The target is a DUF493 domain-containing protein from Cytophagales, possibly a single domain of the full protein. Its binding site lies across several strands and their adjoining loops, and the binder is a nanobody. Every gain, loss or tie described here is a computational estimate, as is every structure, and none has been measured.

Target sequence: MDQSTDSFKEKLDNTHSFPTLYVFKFIVKPDQVNEIEKLFPKHEVTQKSSSGGKYVSTTVKIMAASSQEIIDHYQEAAKIEGIISL

Starting nanobody: QVQLQESGGGLVQAGGSLRLSCAASAASGSIEIMGWYRQAPGKERAAAAAATDEGRTYAADSVKGRFTISRDNAKNTVYLQMNSLKPEDTAVYYCAAILEYDPLNRYWGQGTQVTVSS

Backbone model:
Amino acid sequence: MDQSTDSFKEKLDNTHSFPTLYVFKFIVKPDQVNEIEKLFPKHEVTQKSSSGGKYVSTTVKIMAASSQEIIDHYQEAAKIEGIISL
Amino acid sequence: QVQLQESGGGLVQAGGSLRLSCAASAASGSIEIMGWYRQAPGKERAAAAAATDEGRTYAADSVKGRFTISRDNAKNTVYLQMNSLKPEDTAVYYCAAILEYDPLNRYWGQGTQVTVSS
């Protein structure tokens, strides 16, 4: 785990006690929504269009068991070209 | 902004049941998640069960099969049916809400005490 990931994990551990409810919001192109769905196969991915349909805001709501679970999801999502994680 | 009002806590014998309610008022937008956290003596507050506005539910492993959550979106109310209660379930139960436009914040009720005696 690199230094920036260690710092984020420490921040999550300091601000949350687990399990906790956590909401992910990602901005992607419409044809990338399936990629988000594949990262969260047991969760519903909801979406809203933005920028006149050029992008979508996707929302995933989970009960996270640990800070590492949250970090793992962000790391996998970061592999999606052009993704913005909010 | 949202105000949360809990009810239904109390003292119950191990193996017994309780039902908690939480009603949201003055919500200034869609409530993404409503649910319950609990804080046992000497421990930090942790999620127990939750329901999303789409109807999906979550439960912590420690309560799966015993606690059932339901949500009435028309009334902005969530209910927690707690069955097969154990002394380990003794805690203050806090209603929580996460609003659509502010997903990093949690709004909290005042808490309701649940005490499970052996």

Numbering runs sequentially along each chain and follows no antibody scheme. At the start, the nanobody's Ile33, Ala50 and Ile98 gather around the target's Leu21, and its Glu32, Asp53, Glu54 and Glu100 pair with target lysines. Framework residues meet the target from Ser17 to Leu21. This design is the current lead until a candidate outscores it, and each candidate is built on the lead of the moment.

What does E54T/P103E, with changes in CDR2 and CDR3, do to the starting design?

It scores above the start and becomes the current lead. The binder's Glu54 forms a salt bridge with target Lys61 but sits close to the negative charge of target Glu44. Threonine gives up the bridge and hydrogen-bonds to that glutamate instead. In CDR3, Glu103 keeps proline's packing against target Val23 and Lys25 and adds a salt bridge to the lysine. Elsewhere, binder Tyr58 gains a hydrogen bond to target His43, while binder Glu32 loses its bridge to Lys61. Relieved repulsion and the new charge pair may both help, but their shares cannot be separated.

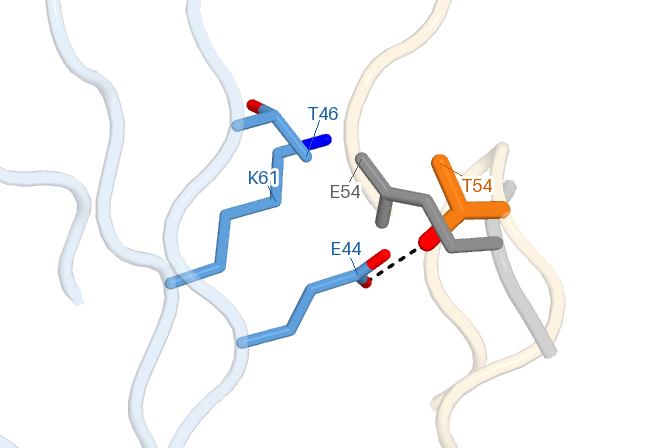
E54T is shown with the old side chain in gray, the new one in orange, and target Glu44, Thr46 and Lys61 in blue. In every panel, a dashed line is a polar contact in that particular model; some don't hold up in repeat predictions, and the text doesn't count them.

How does D53S/R56L/E103I compare with the current lead?

It comes out far behind in the prediction. In the lead, Asp53 pairs with target Lys61, Arg56 hydrogen-bonds to the backbone of target Lys42, and Glu103 pairs with target Lys25. All three replacements are uncharged, so lost polar interactions are a plausible cause, but the candidate has no reliable modelled pose in which to check this.

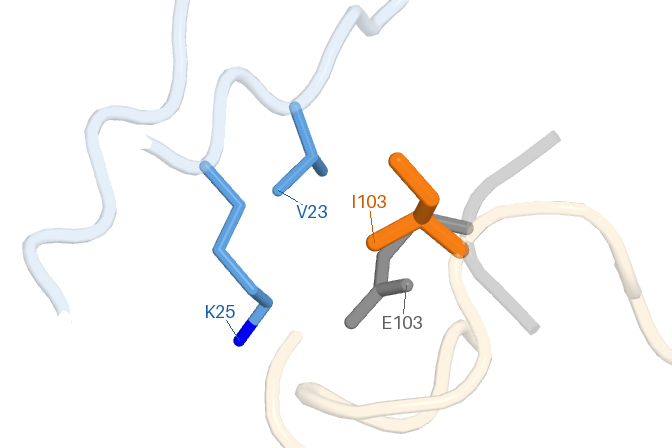
E103I is shown beside target Val23 and Lys25.

What follows from E32Q/T52K, in CDR1 and CDR2?

The pair is computed to be strongly unfavorable, and its placement on the target is uncertain. The lead's Glu32 forms a salt bridge with target Lys25, and both Glu32 and Thr52 rest against target Lys61. Removing a negative charge and adding a positive one probably suits these lysines poorly, though neither change is tested alone.

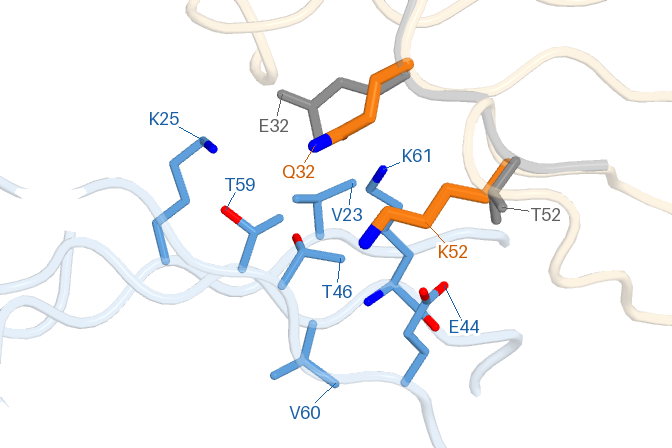
E32Q/T52K is laid onto the lead's pose, near target residues including Lys25, Glu44 and Lys61.

How does D53S/R56L fare, with the binder's Glu103 left in place?

It scores far below the current lead, again with no dependable pose. The two CDR2 changes are therefore enough for a large predicted loss. The cause could be the removal of Asp53's bridge to target Lys61, of Arg56's hydrogen bond to target Lys42, or of both.

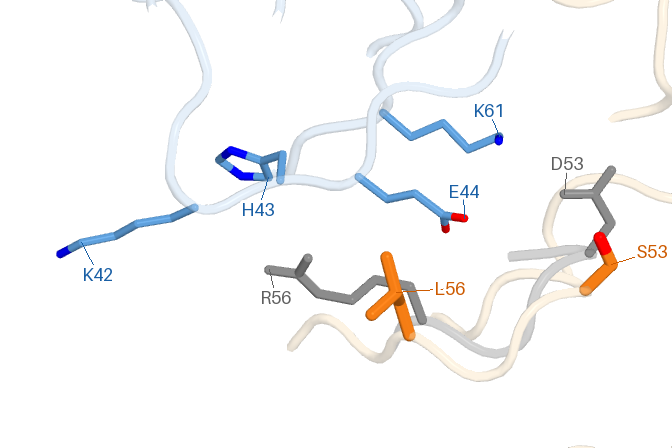
D53S/R56L appears with target Lys42, His43, Glu44 and Lys61.

What is the effect of T52E alone?

It is predicted to impair binding severely. Glu52 keeps threonine's packing against target Lys61 and adds a salt bridge to it, but also approaches the like charge of target Glu44. The binder's Glu32 switches its bridge from target Lys25 to Lys61, and its Tyr37 and Ala50 lose their packing on target Leu21, although Tyr58 picks some up. Repulsion and these shifts seem to outweigh the new bridge, a reminder to check all the neighbors of an added charge.

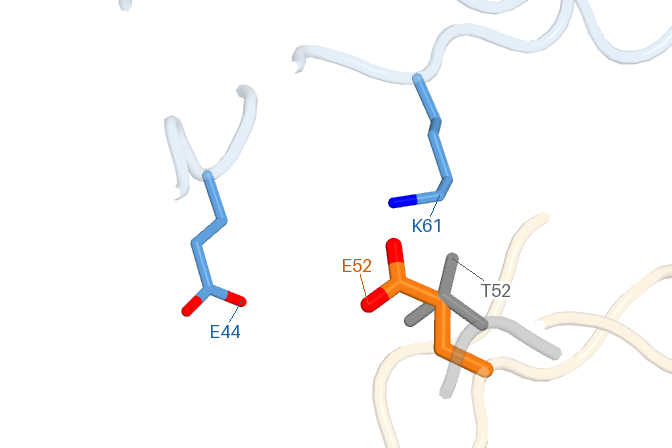
T52E is drawn with target Glu44 and Lys61.

What happens when CDR3 receives E103H?

The candidate comes out ahead in the prediction and becomes the current lead, carrying Thr54 with it. Histidine gives up glutamate's salt bridge to target Lys25 but still lies against Val23 and Lys25. It also reaches the target's terminal Leu86, packing against it and hydrogen-bonding to its backbone. Binder Glu32 regains its bridge to target Lys61, and binder Ala47 and Arg106 gain contact with target Leu21 and His16, respectively. A ring that can both pack and hydrogen-bond appears to serve this spot better than a negative charge.

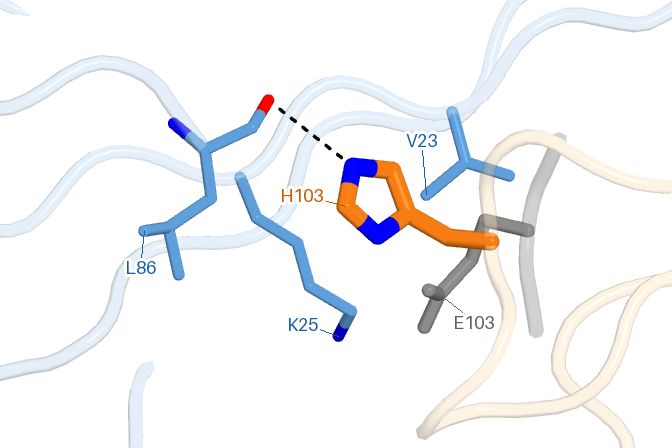
E103H is shown with target Val23, Lys25 and Leu86.

Where does E32G/I33V, which shortens two CDR1 side chains, stand?

It scores about level with the current lead and is not kept. Glycine loses Glu32's bridges to target Lys25 and Lys61, though its backbone hydrogen-bonds to Lys61. Valine keeps Ile33's contact with Lys61 but falls short of target Leu21 and Val23. Meanwhile, binder Glu100 leaves target Lys48 to pair with Lys25 and Lys61, a rearrangement that may offset the losses.

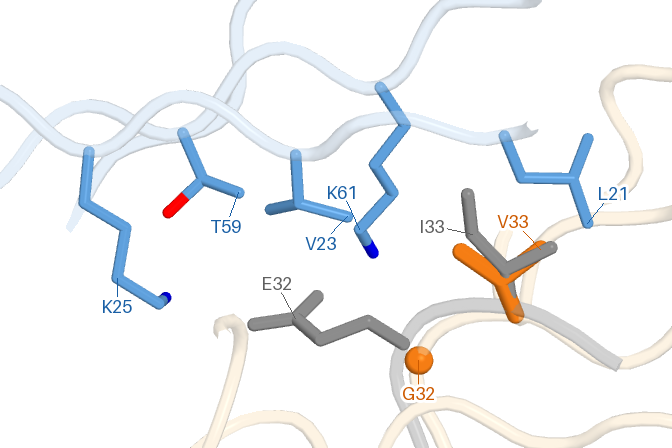
E32G/I33V appears with target Leu21, Val23, Lys25, Thr59 and Lys61.

How does Y58L/A59V/R106I, spanning CDR2 and CDR3, perform?

It is predicted to improve binding, and all three changes enter the current lead. Leu58 keeps tyrosine's packing against target Ile62 and Met63 but gives up its contacts with His43 and Lys61, hydrogen bonds included. Val59, like alanine, only grazes Met63. Ile106 just brushes target Thr20 and Leu21, whereas arginine lies against His16 and bonds to the Leu21 backbone. Binder Ala46 now meets target Pro19, and binder Arg56 exchanges its bond to target Lys42 for packing on target Glu44. These contacts do not readily explain the gain, and no single change can take the credit.

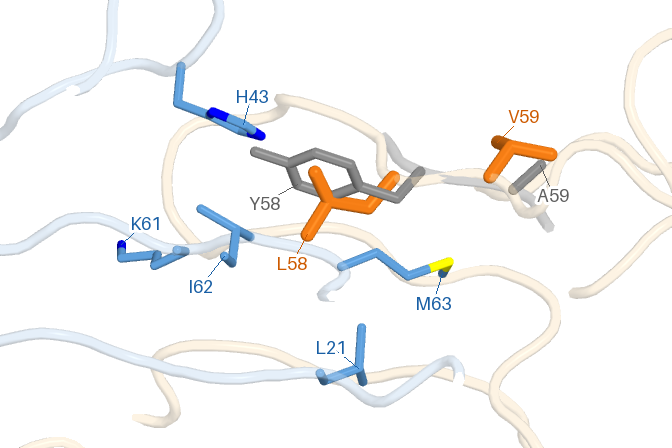
Y58L/A59V is drawn with target Leu21, His43, Lys61, Ile62 and Met63.

What comes of T52K/V59F/L104F?

This candidate falls far behind in the prediction and cannot be placed with confidence. In the lead, Thr52 rests on target Lys61, while Val59 and Leu104 only skim target Met63 and Tyr22, respectively. Both candidates carrying Lys52 fare badly, which suggests repulsion from Lys61, but the bulky phenylalanines could also contribute.

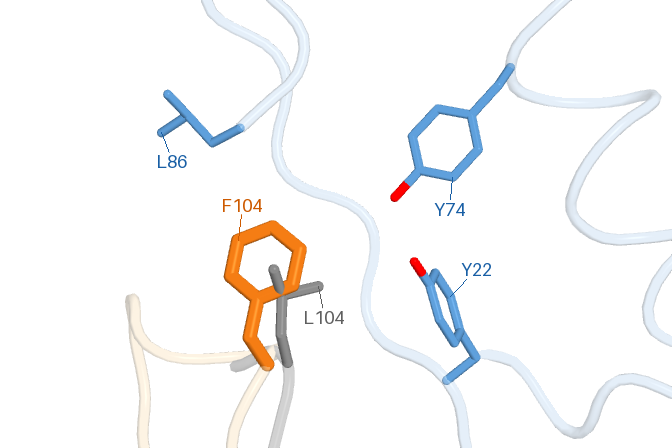
L104F is laid onto the lead's pose beside target Tyr22, Tyr74 and Leu86.

How does the design respond to A50P/R56K in CDR2?

The pair is computed to be highly unfavorable and yields no trustworthy pose. The lead's Ala50 touches target Leu21, and its Arg56 lies against target Glu44. Lysine preserves the positive charge, whereas proline restricts the backbone and removes an amide hydrogen, making it the likelier cause on chemical grounds.

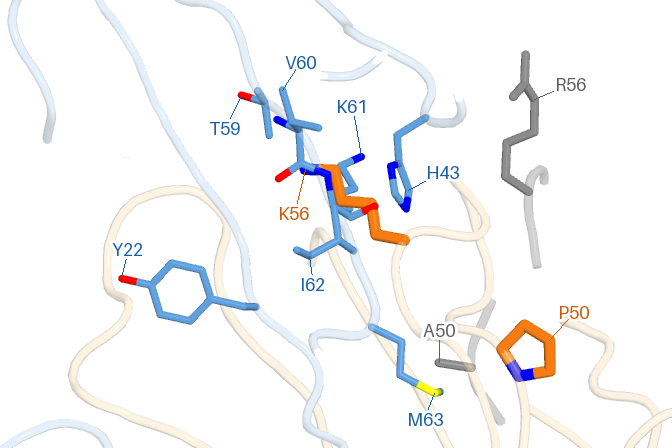
A50P/R56K is overlaid on the lead's pose, with target residues including Tyr22, His43, Lys61 and Met63.

What does I33Y/R56L/H103I, one change in each CDR, achieve?

It scores far below the current lead. Tyr33 retains isoleucine's contacts and adds a hydrogen bond to the backbone of target Ile62, and Leu56 still touches target Glu44. Ile103 stays on target Val23 and Lys25 but loses histidine's hold on Leu86. Binder Glu32 also loses its bridge to Lys25, and binder Ala46 and Ile98 come away from target Pro19 and Leu21. These scattered losses may outweigh the new bond, with the blame hard to divide.

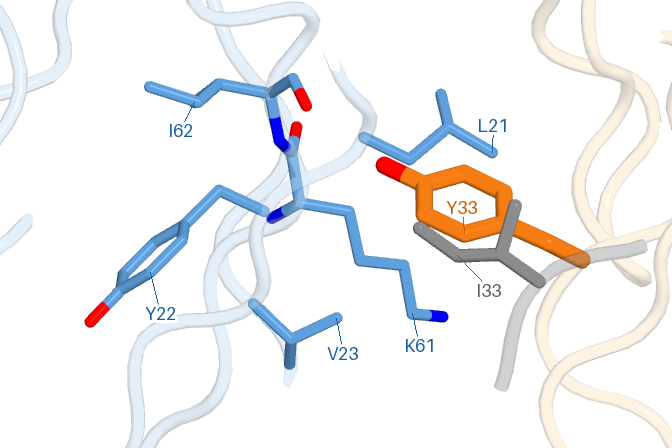
I33Y is shown among target Leu21, Tyr22, Val23, Lys61 and Ile62.

What does I33W do by itself?

A large loss of binding is predicted. Like isoleucine, tryptophan contacts target Leu21 and Lys61, but it trades Val23 for Ile62. Since the shorter valine also loses Val23 in a candidate that holds level, that contact is unlikely to be the whole explanation. More probably, the large ring fits this space poorly.

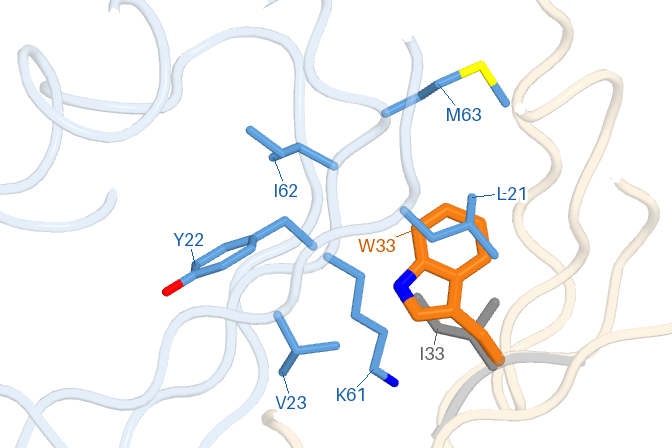
I33W is drawn with target Leu21, Tyr22, Val23, Lys61, Ile62 and Met63.

How does A50G, which removes a methyl group in CDR2, turn out?

It is computed to be roughly neutral, and the current lead keeps alanine. Glycine loses most of the contact with target Leu21, and binder Ala46 and Ala47 lose their packing on target Pro19 and Leu21, respectively. Binder Leu58 gains contact with Leu21, perhaps compensating. The methyl group seems dispensable, so any harm from proline here more likely reflects its shape or backbone constraints.

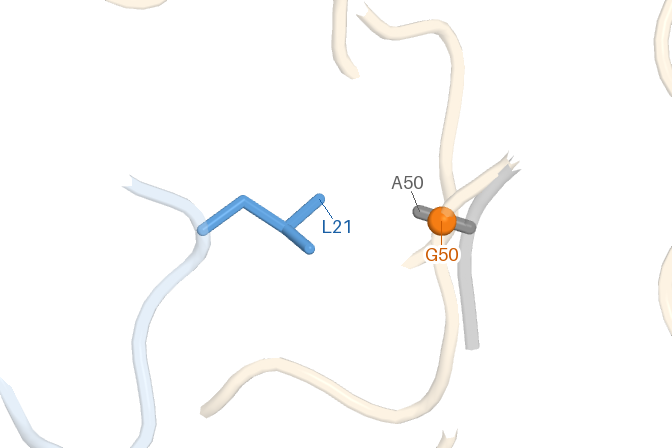
A50G appears beside target Leu21.

What is the result of D53S/E100K?

The candidate comes out far behind in the prediction, with its position on the target unresolved. The lead's Asp53 and Glu100 pair with target Lys61 and Lys48, respectively. Both acids disappear, and Lys100 could repel Lys48. Every candidate containing D53S does very poorly, but that change never occurs alone.

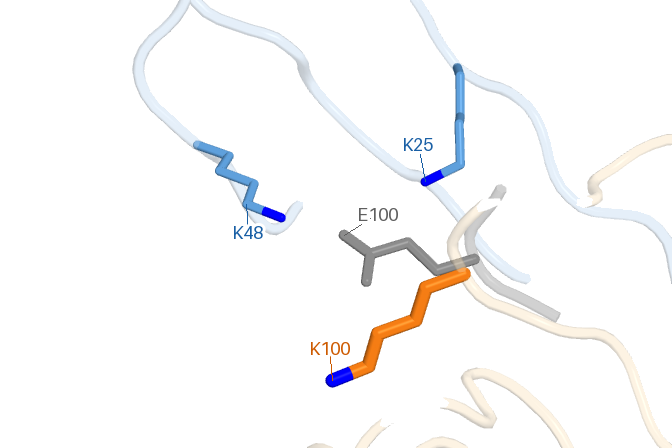
E100K is laid onto the lead's pose near target Lys25 and Lys48.

Where does R56K land on its own?

It roughly ties with the current lead and is not carried forward. Lysine lies against target Glu44 as arginine does, with the same charge. This tolerance points to proline as the main problem in A50P/R56K.

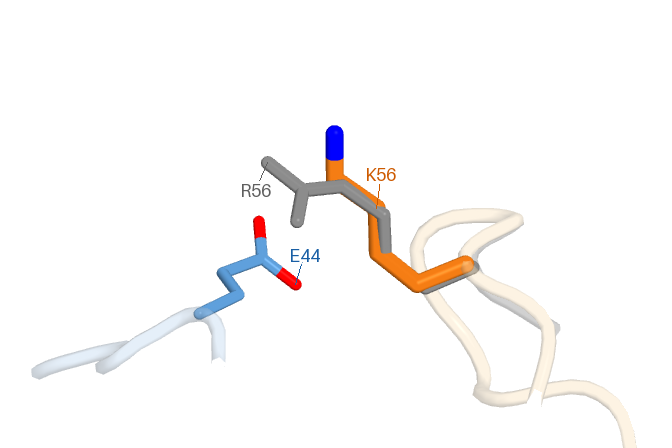
R56K is shown next to target Glu44.

How does I33F/D53M/E100Y measure up?

It scores below the current lead. Phe33 keeps isoleucine's contacts and adds target Ile62. Met53 loses aspartate's bridge to target Lys61 and finds no lasting partner, while Tyr100 replaces glutamate's bridge to target Lys48 with packing on Lys25. The added packing apparently fails to repay the lost charge pairs, though the ring at position 33 may carry its own cost.

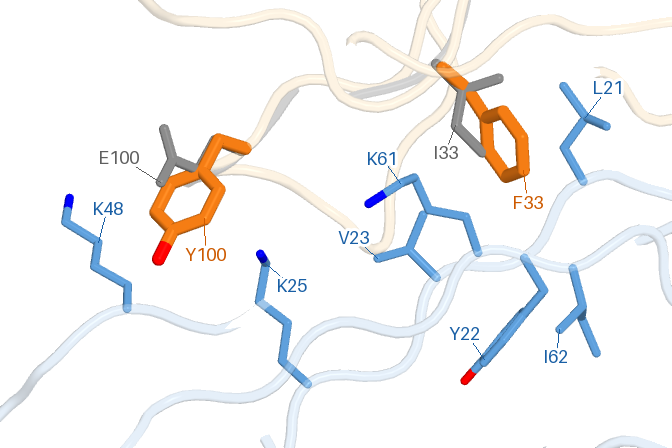
I33F/E100Y is drawn with target residues including Leu21, Val23, Lys25, Lys48, Lys61 and Ile62.

The best design overall is the lead established by Y58L/A59V/R106I. It differs from the start by E54T/Y58L/A59V/P103H/R106I, scores far above it, and has a confidently predicted interface.

Final nanobody: QVQLQESGGGLVQAGGSLRLSCAASAASGSIEIMGWYRQAPGKERAAAAAATDTGRTLVADSVKGRFTISRDNAKNTVYLQMNSLKPEDTAVYYCAAILEYDHLNIYWGQGTQVTVSS

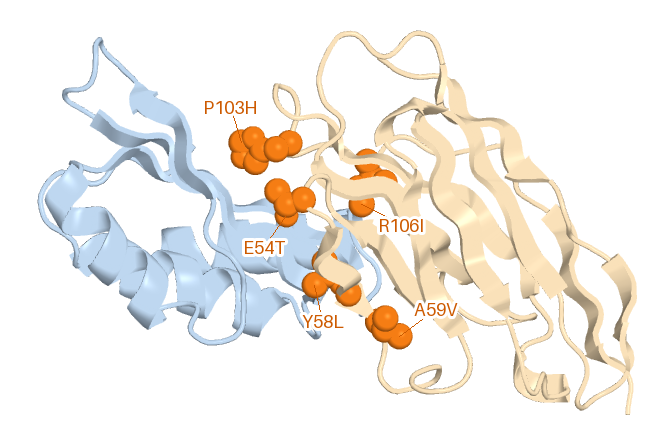
The whole final complex is shown with the target in pale blue, the binder in pale orange, and side chains that differ from the start as orange spheres.

The predictions favor a binder that covers the target's hydrophobic strand residues with aliphatic side chains: Ile33 and Ile98 on target Leu21 and Val23, a small residue at position 50, and Leu58 on target Ile62 and Met63. Around these, they favor acids facing the target's Lys25, Lys48 and Lys61, supplied by Glu32, Asp53 and Glu100, although Glu32 may be dispensable when Glu100 takes over its partners. Near target Glu44, the best design has uncharged threonines at binder positions 52 and 54 and accepts arginine or lysine at 56. Histidine at 103 extends the interface to target Leu86. The framework's Tyr37, Glu44 and Ala47 provide further hydrogen bonds, but no candidate tests them.

The predictions argue against glutamate at binder position 52 and tryptophan at 33. Less directly, because the evidence comes from combined changes, they also disfavor lysine at 52, other aromatic rings at 33, proline at 50, and removal of the acids at 53 and 100.